The target is a DUF2147 domain-containing protein from Persicobacter.

Target sequence: MKTFASALFLMFLSLSTFAQQSPFGKWRTVDDETGEEKAIVEIYESEGRMYGKIVEILLDDKSALCEACPGDKKDQPILGMVIIEGMEKKGAEWVNGQILKPENGKLYDGKIWREGDKLMVRGYLGFLYKTQIWHFVN

Starting nanobody, numbered sequentially along the chain: EVQLVESGGGLVQPGGSLRLSCAASDYTFSTYAMGWYRQAPGKGREFVAAINTDGDTKYADSVKGRFTISRDNSKNTVYLQMNSLRAEDTAVYYCAARNIDYDTYPYWGQGTQVTVSS

Predicted complex (target, then binder):
């Protein structure tokens, strides 16, 4: 009877498992063709949906405007622009939102998911797509 | 500018196989989605198969299970393996390339003839 109390006390502490694979946080973007670092994007949740905002420009022109952007974003600064909008959670993926590419002003249907320290950012135009890999920033 | 050159077409009996190749001339081949289309005499050009930049595929219902699209980025080449060929597969087969960041329209090859006849 005297040894049972110590074993029971130690077994009580064991059972929290944590999935630390949140897509939310800061991510470094790169050019698909050149590998050049372009920006830091902050991925955040608002009202159950995913958004992404350019919080730092790593390219030389910090004051660049989105001349090709549609609507209210036309000719607005790229720094501070929300480029990922309204993504819905579907299991481990975020879907049914839009990704804006400021370089061409085009809107793509989005799919986003995390793989370790990489964020997979996929933009669709119909069946066709391209996937960018963004890198986690502490 | 992407240039596309198809090869591997020819005459084959029903039930036979052919492997088409499409060589691309662009250093940035890995940024292109690739596809195969075909056009039979008196008909419009129809979709056959596509492969995205990271390898996901889509097929027309008429070829699913018989045709396989693949790509080798180290060789700037896309392939179409065509098995269990039928007379209705007779057409000119065209390779297509599109980078959805830049291209409004695909780049097209000149085509290669596939004839399935006994």
């Amino acid at each position: 009877m005297k040894t049972f109390a110590s074993a029971l006390f130690l077994m009580f502490l064991s059972l929290s498992t944590f999935a630390q694979q949140s897509p939310f946080g800061k991510w470094r973007t790169v050019d698909d063709e050149t590998g050049e670092e372009k920006a830091i994007v902050e991925i955040y949740e608002s009202e159950g949906r995913m958004y992404g905002k350019i919080v730092e420009i790593l390219l030389d022109d910090k004051s660049a405007l989105c001349e090709a952007c549609p609507g209210d974003k036309k000719d607005q600064p790229i720094l501070g622009m929300v480029i990922i909008e309204g993504m819905e959670k579907k299991g481990a993926e975020w879907v049914n939102g839009q990704i804006l590419k400021p370089e061409n002003g085009k809107l793509y249907d989005g799919k986003i998911w995390r793989e370790g320290d990489k964020l997979m950012v996929r933009g669709y135009l119909g069946f066709l797509y391209k996937t960018q890999i963004w890198h986690f920033v502490n | 500018e992407v240039q596309l050159v198809e090869s591997g077409g020819g005459l084959v009996q029903p039930g036979g196989s052919l492997r088409l190749s499409c060589a691309a001339s662009d250093y940035t081949f890995s940024t292109y989605a690739m596809g195969w289309y075909r056009q039979a005499p008196g008909k419009g050009r129809e979709f056959v198969a596509a492969i995205n930049t990271d390898g996901d595929t889509k097929y027309a219902d008429s070829v699913k299970g018989r045709f396989t699209i693949s790509r080798d980025n180290s060789k700037n080449t896309v392939y179409l393996q065509m098995n269990s060929l039928r007379a209705e597969d007779t057409a000119v087969y065209y390779c297509a390339a599109r980078n959805i960041d830049y291209d409004t329209y695909p780049y097209w090859g000149q085509g290669t003839q596939v004839t399935v006849s006994s």

All structures and binding outcomes here are computed, and none has been measured in an experiment.

## Candidate 1: Asp54 to Gly

Mutating CDR2's Asp54 to Gly leaves predicted binding essentially unchanged. The salt bridge to target Arg122 disappears, and binder Asn52 loses its hold on target Tyr129. Backbone hydrogen bonds linking Gly54 and Thr53 to Tyr129 may compensate, as may a new salt bridge from binder Asp103 to target Lys106. The starting design remains the incumbent.

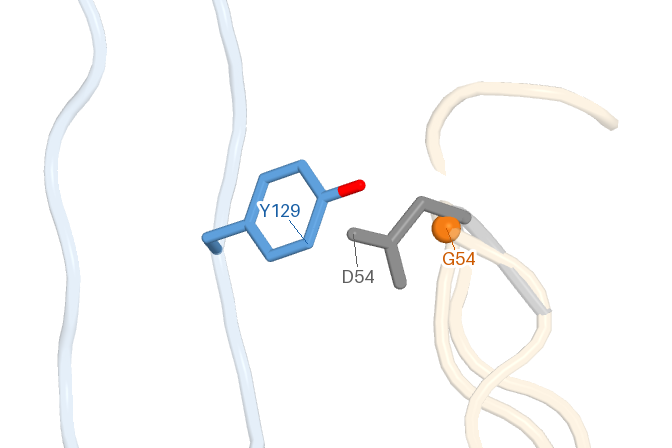
Asp54 to Gly near target Tyr129, with the old side chain gray, the new residue orange and the target blue. Throughout, dashed lines are the polar contacts of just the one model drawn; a bond that most other predictions lack is treated as absent in the text.

## Candidate 2: Asn52 to Ser, Tyr102 to Arg

With Asn52 to Ser in CDR2 and Tyr102 to Arg in CDR3, the nanobody is predicted to bind more weakly. Asn52 lies against target Leu128 and Tyr129 and hydrogen-bonds to the latter's backbone, which a shorter serine may not reach. The variant cannot be placed reliably, and the pair is dropped.

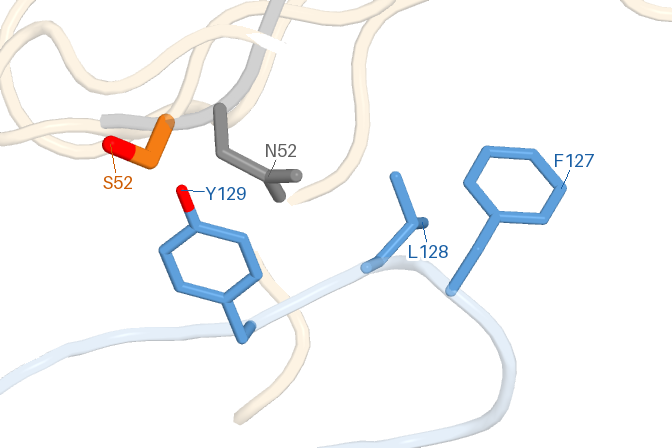
Asn52 to Ser beside target Phe127, Leu128 and Tyr129.

## Candidate 3: Tyr102 to Arg

Predicted affinity increases with Tyr102 to Arg alone. Tyrosine only grazes target Glu33, whereas arginine forms a salt bridge with it, and binder Asn99 gains a hydrogen bond to the same glutamate. A positive charge seems to suit this acidic loop, which points to Ser52 as the previous candidate's problem. This becomes the incumbent.

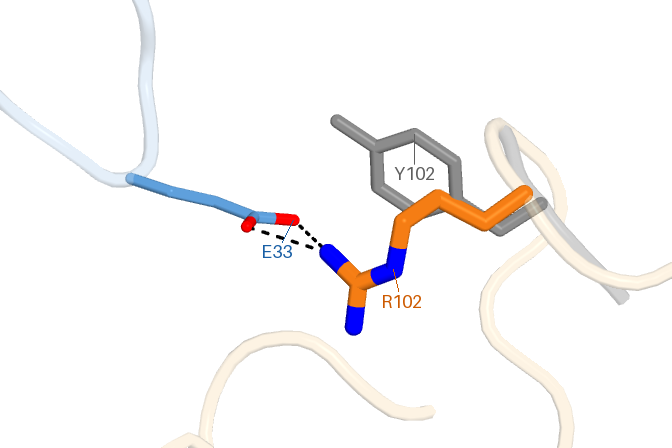
Tyr102 to Arg beside target Glu33.

## Candidate 4: Thr53 to Leu, Asp54 to Glu

Combining Thr53 to Leu with Asp54 to Glu in CDR2 sharply reduces predicted binding, leaving no dependable pose. In the incumbent, Thr53 brushes target Tyr129 and Lys130, while Asp54 pairs with target Arg122. Larger side chains may crowd this turn, but either mutation could be responsible. Neither is kept.

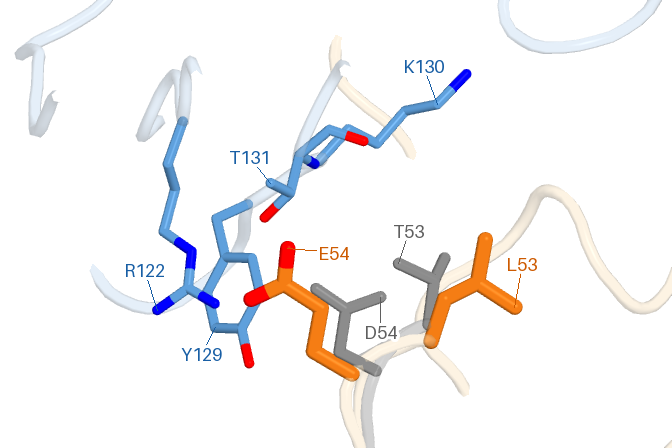
Thr53 to Leu and Asp54 to Glu, overlaid on the earlier pose near target Arg122, Tyr129, Lys130 and Thr131.

## Candidate 5: Asp54 to Ser, Thr57 to Ser

Asp54 to Ser plus Thr57 to Ser, both in CDR2, is predicted to bind far more weakly. Serine gives up the charge that pairs with target Arg122, but glycine did so earlier at no net cost, and Thr57 has no consistent target contact. The contacts do not explain this result, the pose is uncertain, and the incumbent stays.

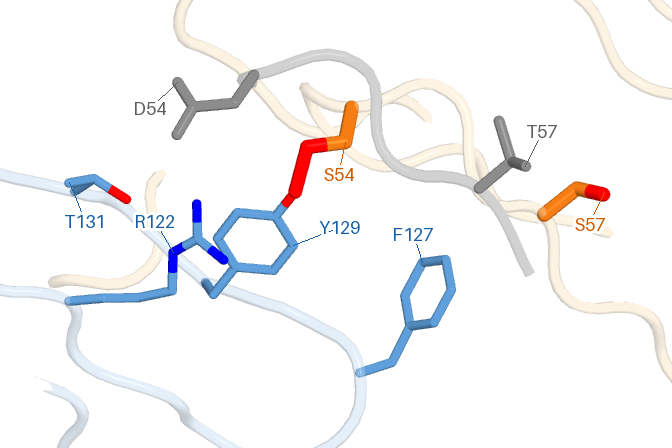
Asp54 to Ser and Thr57 to Ser near target Arg122, Phe127, Tyr129 and Thr131.

## Candidate 6: Ile100 to Met

Changing CDR3's Ile100 to Met causes a large drop in predicted affinity. Isoleucine nestles among target Tyr108, Leu128, Tyr129 and Lys130, with its backbone hydrogen-bonded to Tyr108. Methionine is also hydrophobic, so the site probably prefers a compact, branched shape to a flexible chain. No convincing pose emerges, and Ile100 stays.

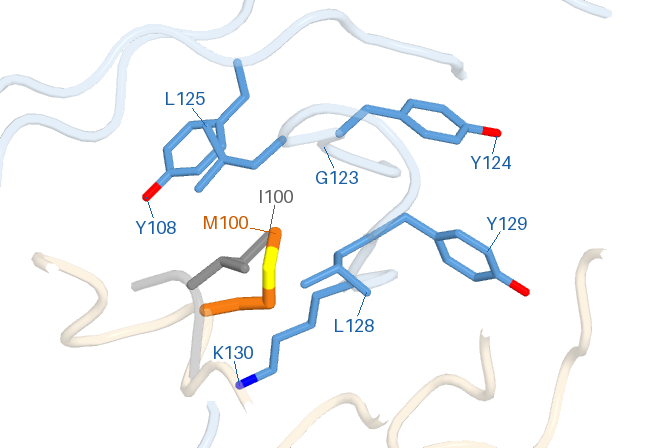
Ile100 to Met among target Tyr108, Leu125, Leu128, Tyr129 and Lys130.

## Candidate 7: Thr57 to Met, Arg102 to His

Predicted binding is reduced when Thr57 to Met accompanies Arg102 to His. Met57 adds only a glancing contact with target Phe127, while mostly neutral histidine trades the salt bridge to target Glu33 for a hydrogen bond. The lost charge is a plausible cause, though it is not isolated here. Both mutations are discarded.

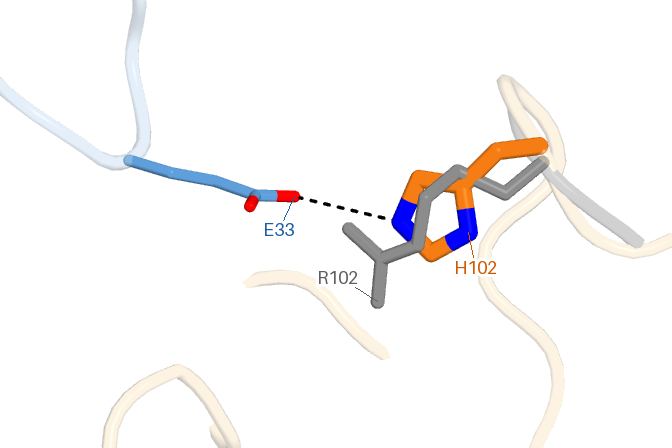
Arg102 to His beside target Glu33.

## Candidate 8: Asp101 to Glu

Asp101 to Glu in CDR3 is predicted to bind more tightly. Glutamate keeps the salt bridges to target Lys101 and Lys130 and the backbone hydrogen bond to target Asn104, and remains near the like-charged target Asp32. Its side chain now hydrogen-bonds to target Gln132 instead of Tyr108, so the extra reach probably improves the fit. Binder Asn99 also settles against Lys130, while Thr31 eases away from target Glu33. Glu101 joins the incumbent.

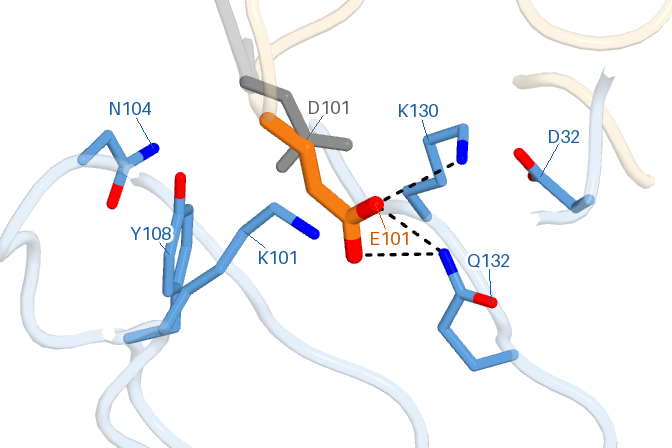
Asp101 to Glu amid target Asp32, Lys101, Asn104, Tyr108, Lys130 and Gln132.

## Candidate 9: Asp103 to Trp

Predicted affinity decreases steeply with Asp103 to Trp in CDR3. The aspartate makes only slight contact with target Lys106, too little to explain the loss. The bulky ring might disturb the loop carrying Ile100 and Glu101, but there is no trustworthy pose to confirm that. Asp103 is retained.

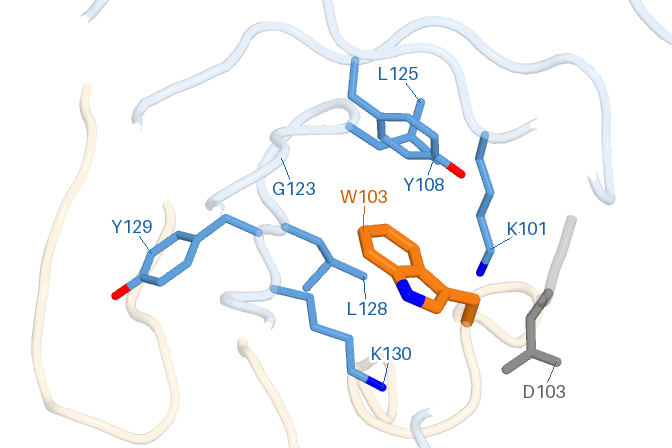
Asp103 to Trp near target Lys101, Tyr108, Leu125, Leu128 and Lys130.

## Candidate 10: Asn52 to Trp

Replacing Asn52 with Trp greatly reduces predicted binding, and the complex becomes uncertain. In the incumbent, this asparagine fits against target Phe127, Leu128 and Tyr129, hydrogen-bonding to the backbones of Phe127 and Tyr129. Despite the hydrophobic neighbors, the position appears to need a small amide to satisfy that backbone. The mutation is dropped.

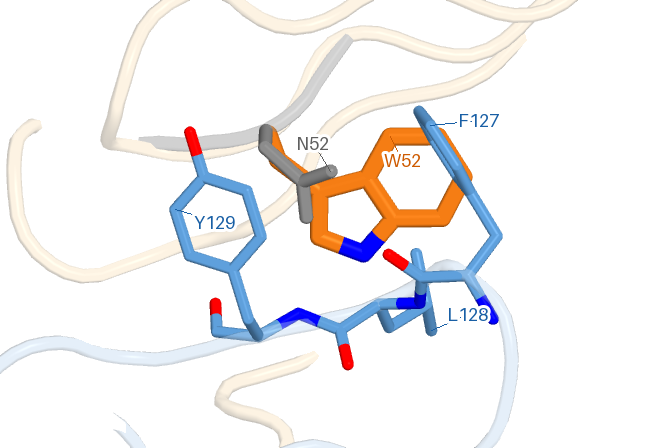
Asn52 to Trp, overlaid on the earlier pose beside target Phe127, Leu128 and Tyr129.

## Candidate 11: Lys58 to Glu

After Lys58 to Glu in CDR2, the nanobody is predicted to bind much more weakly, with no reliable placement. Lysine rests against target Phe127, where its long hydrocarbon stretch and positive charge can both suit an aromatic ring. Glutamate is shorter and negative, and presumably a poor substitute. Lys58 stays.

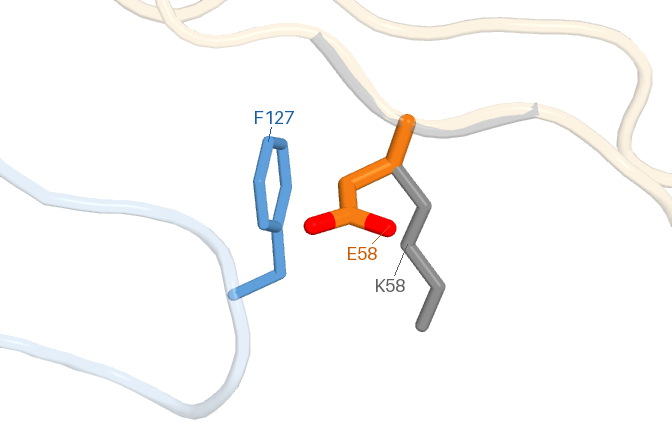
Lys58 to Glu, overlaid on the earlier pose beside target Phe127.

## Candidate 12: Asp56 to Glu, Arg98 to Pro

Asp56 to Glu in CDR2, together with Arg98 to Pro in CDR3, lowers predicted affinity drastically. Asp56 touches and hydrogen-bonds to target Tyr129, while Arg98 sits near the like-charged target Lys106. Glutamate could misplace the hydrogen bond, or proline could distort CDR3. The causes cannot be separated, the pose is unresolved, and neither mutation is kept.

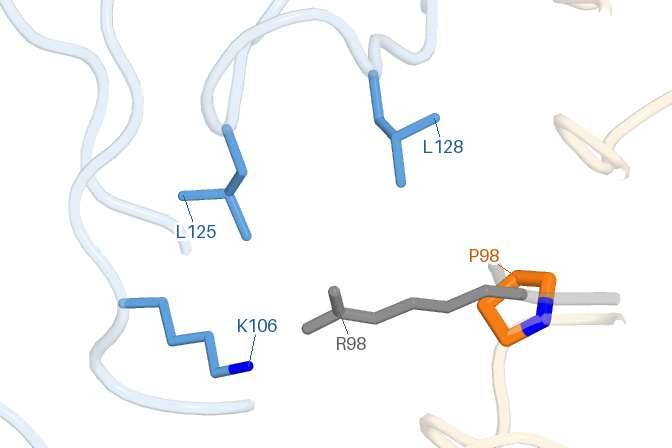
Arg98 to Pro, overlaid on the earlier pose near target Lys106, Leu125 and Leu128.

## Candidate 13: Thr57 to Leu, Asn99 to Lys

Predicted binding falls a long way with Thr57 to Leu and Asn99 to Lys. Thr57 only skims target Phe127, but CDR3's Asn99 lies against target Lys130, which could repel another lysine. That remains an inference, given the paired mutations and the lack of a credible pose. The incumbent stands.

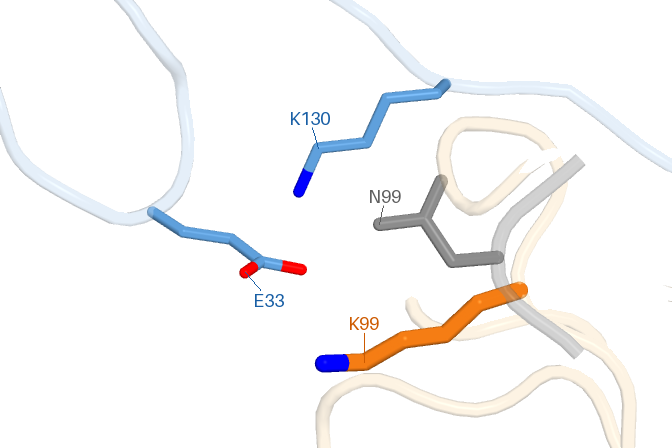
Asn99 to Lys near target Glu33 and Lys130.

## Candidate 14: Thr31 to His

Thr31 to His in CDR1 improves predicted binding. Threonine scarcely reaches target Asp32, Glu33 and Lys130, whereas histidine makes firm contact with them. The larger polar ring probably fills spare room beside the acidic loop. This is the new incumbent.

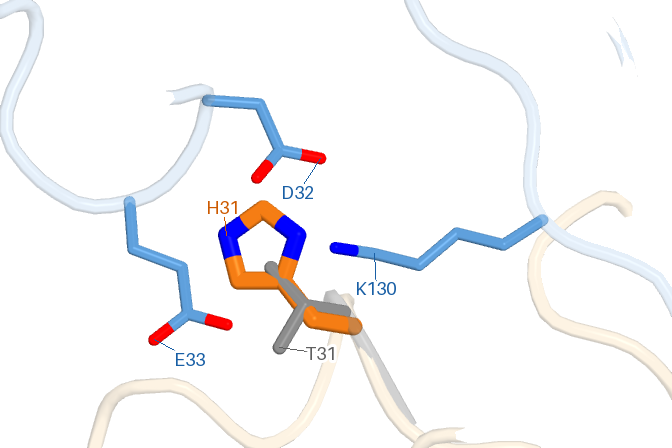
Thr31 to His beside target Asp32, Glu33 and Lys130.

## Candidate 15: Arg98 to Tyr

The Arg98 to Tyr variant is predicted to bind more weakly. Tyrosine replaces a like-charge encounter with target Lys106 by a hydrogen bond and also contacts target Leu128. Binder Asp103 gains a backbone hydrogen bond to Lys106, and Ile100 shifts from target Tyr124 to Lys130. These mostly favorable-looking changes do not explain the loss. Arg98 stays.

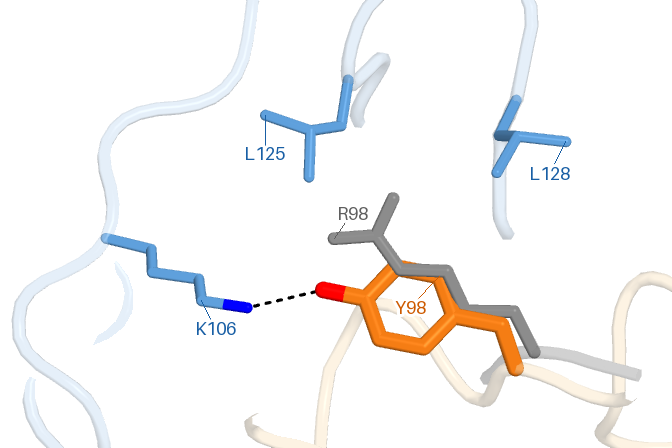
Arg98 to Tyr near target Lys106, Leu125 and Leu128.

## Candidate 16: Asn99 to Asp, Thr104 to Gln

Predicted affinity increases with Asn99 to Asp and Thr104 to Gln, both in CDR3. Asp99 forms a salt bridge with target Lys130, although it exchanges a hydrogen bond to target Glu33 for a like-charge approach. Gln104 loses threonine's faint contact with target Lys106. Elsewhere, binder Arg102 gains a salt bridge to target Asp32, His31 hydrogen-bonds to that residue's backbone, and Ile100 contacts Lys130. The added charge pairing may explain the gain, but neither mutation is tested alone. Both are carried forward.

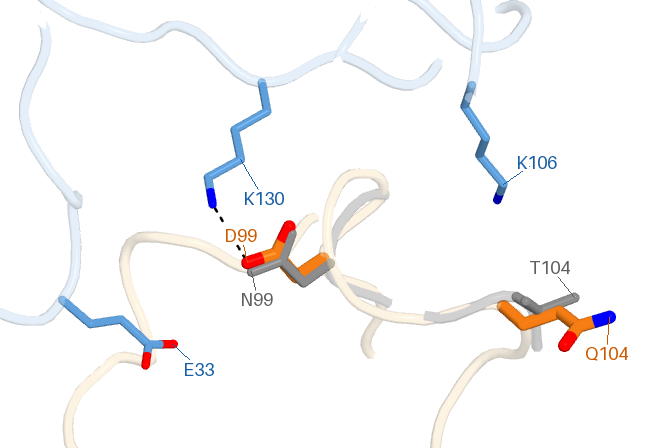
Asn99 to Asp and Thr104 to Gln near target Glu33, Lys106 and Lys130.

## Candidate 17: Asn52 to Glu

With Asn52 to Glu, predicted binding is greatly reduced. The nanobody adopts a different pose, in which Glu52 has no lasting target contact and the backbone hydrogen bonds to target Phe127 and Tyr129 are gone. Like serine and tryptophan, glutamate probably cannot reproduce the amide's reach and bonding pattern. The incumbent is kept.

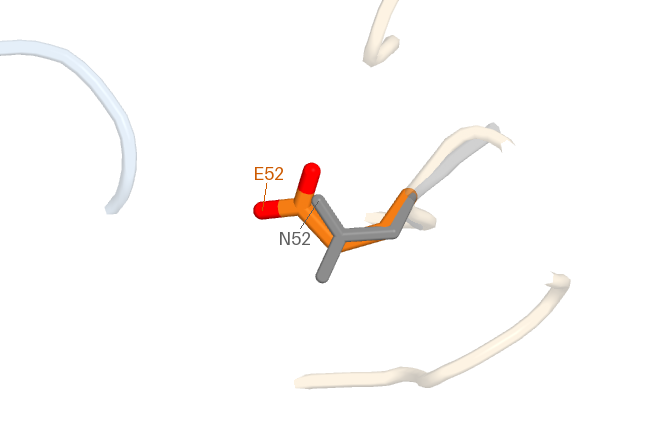
Asn52 to Glu, with the old binder overlaid on the new pose and no target residue close enough to draw.

## What the predictions favor

The best design is candidate 16, carrying His31, Asp99, Glu101, Arg102 and Gln104. It is predicted to bind far more tightly than the starting nanobody, with a confidently modelled interface.

Final sequence: EVQLVESGGGLVQPGGSLRLSCAASDYTFSHYAMGWYRQAPGKGREFVAAINTDGDTKYADSVKGRFTISRDNSKNTVYLQMNSLRAEDTAVYYCAARDIERDQYPYWGQGTQVTVSS

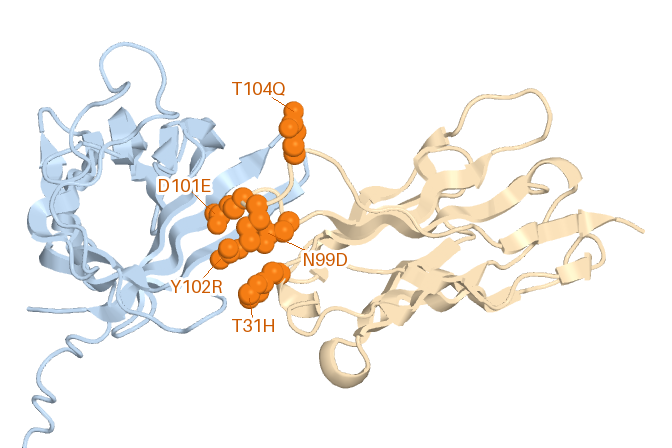
The final complex, with the target pale blue, the binder pale orange and the mutated side chains as orange spheres.

Around target Phe127, Leu128 and Tyr129, the predictions favor a precise fit: a small amide at binder position 52 to bond with the backbone, branched Ile100 reaching across to target Tyr108, and Lys58 against Phe127. Binder Asp54 and Asp56 support this patch through target Arg122 and Tyr129, although glycine is tolerated at 54 in the starting design.

Beside that patch, they favor matched charges. Binder Glu101 pairs with target Lys101 and Lys130, and Asp99, supported only as part of a double mutation, also pairs with Lys130. The target's acidic loop of Asp31, Asp32 and Glu33 suits arginine at binder position 102, with histidine at binder position 31 alongside.

The predictions argue against replacing binder Asn52, putting a flexible chain at 100, reversing the charge at 58 or adding a bulky ring at 103. Arg98 is also preferred over tyrosine despite the nearby target Lys106, so an apparent charge conflict is not sufficient reason to change a residue.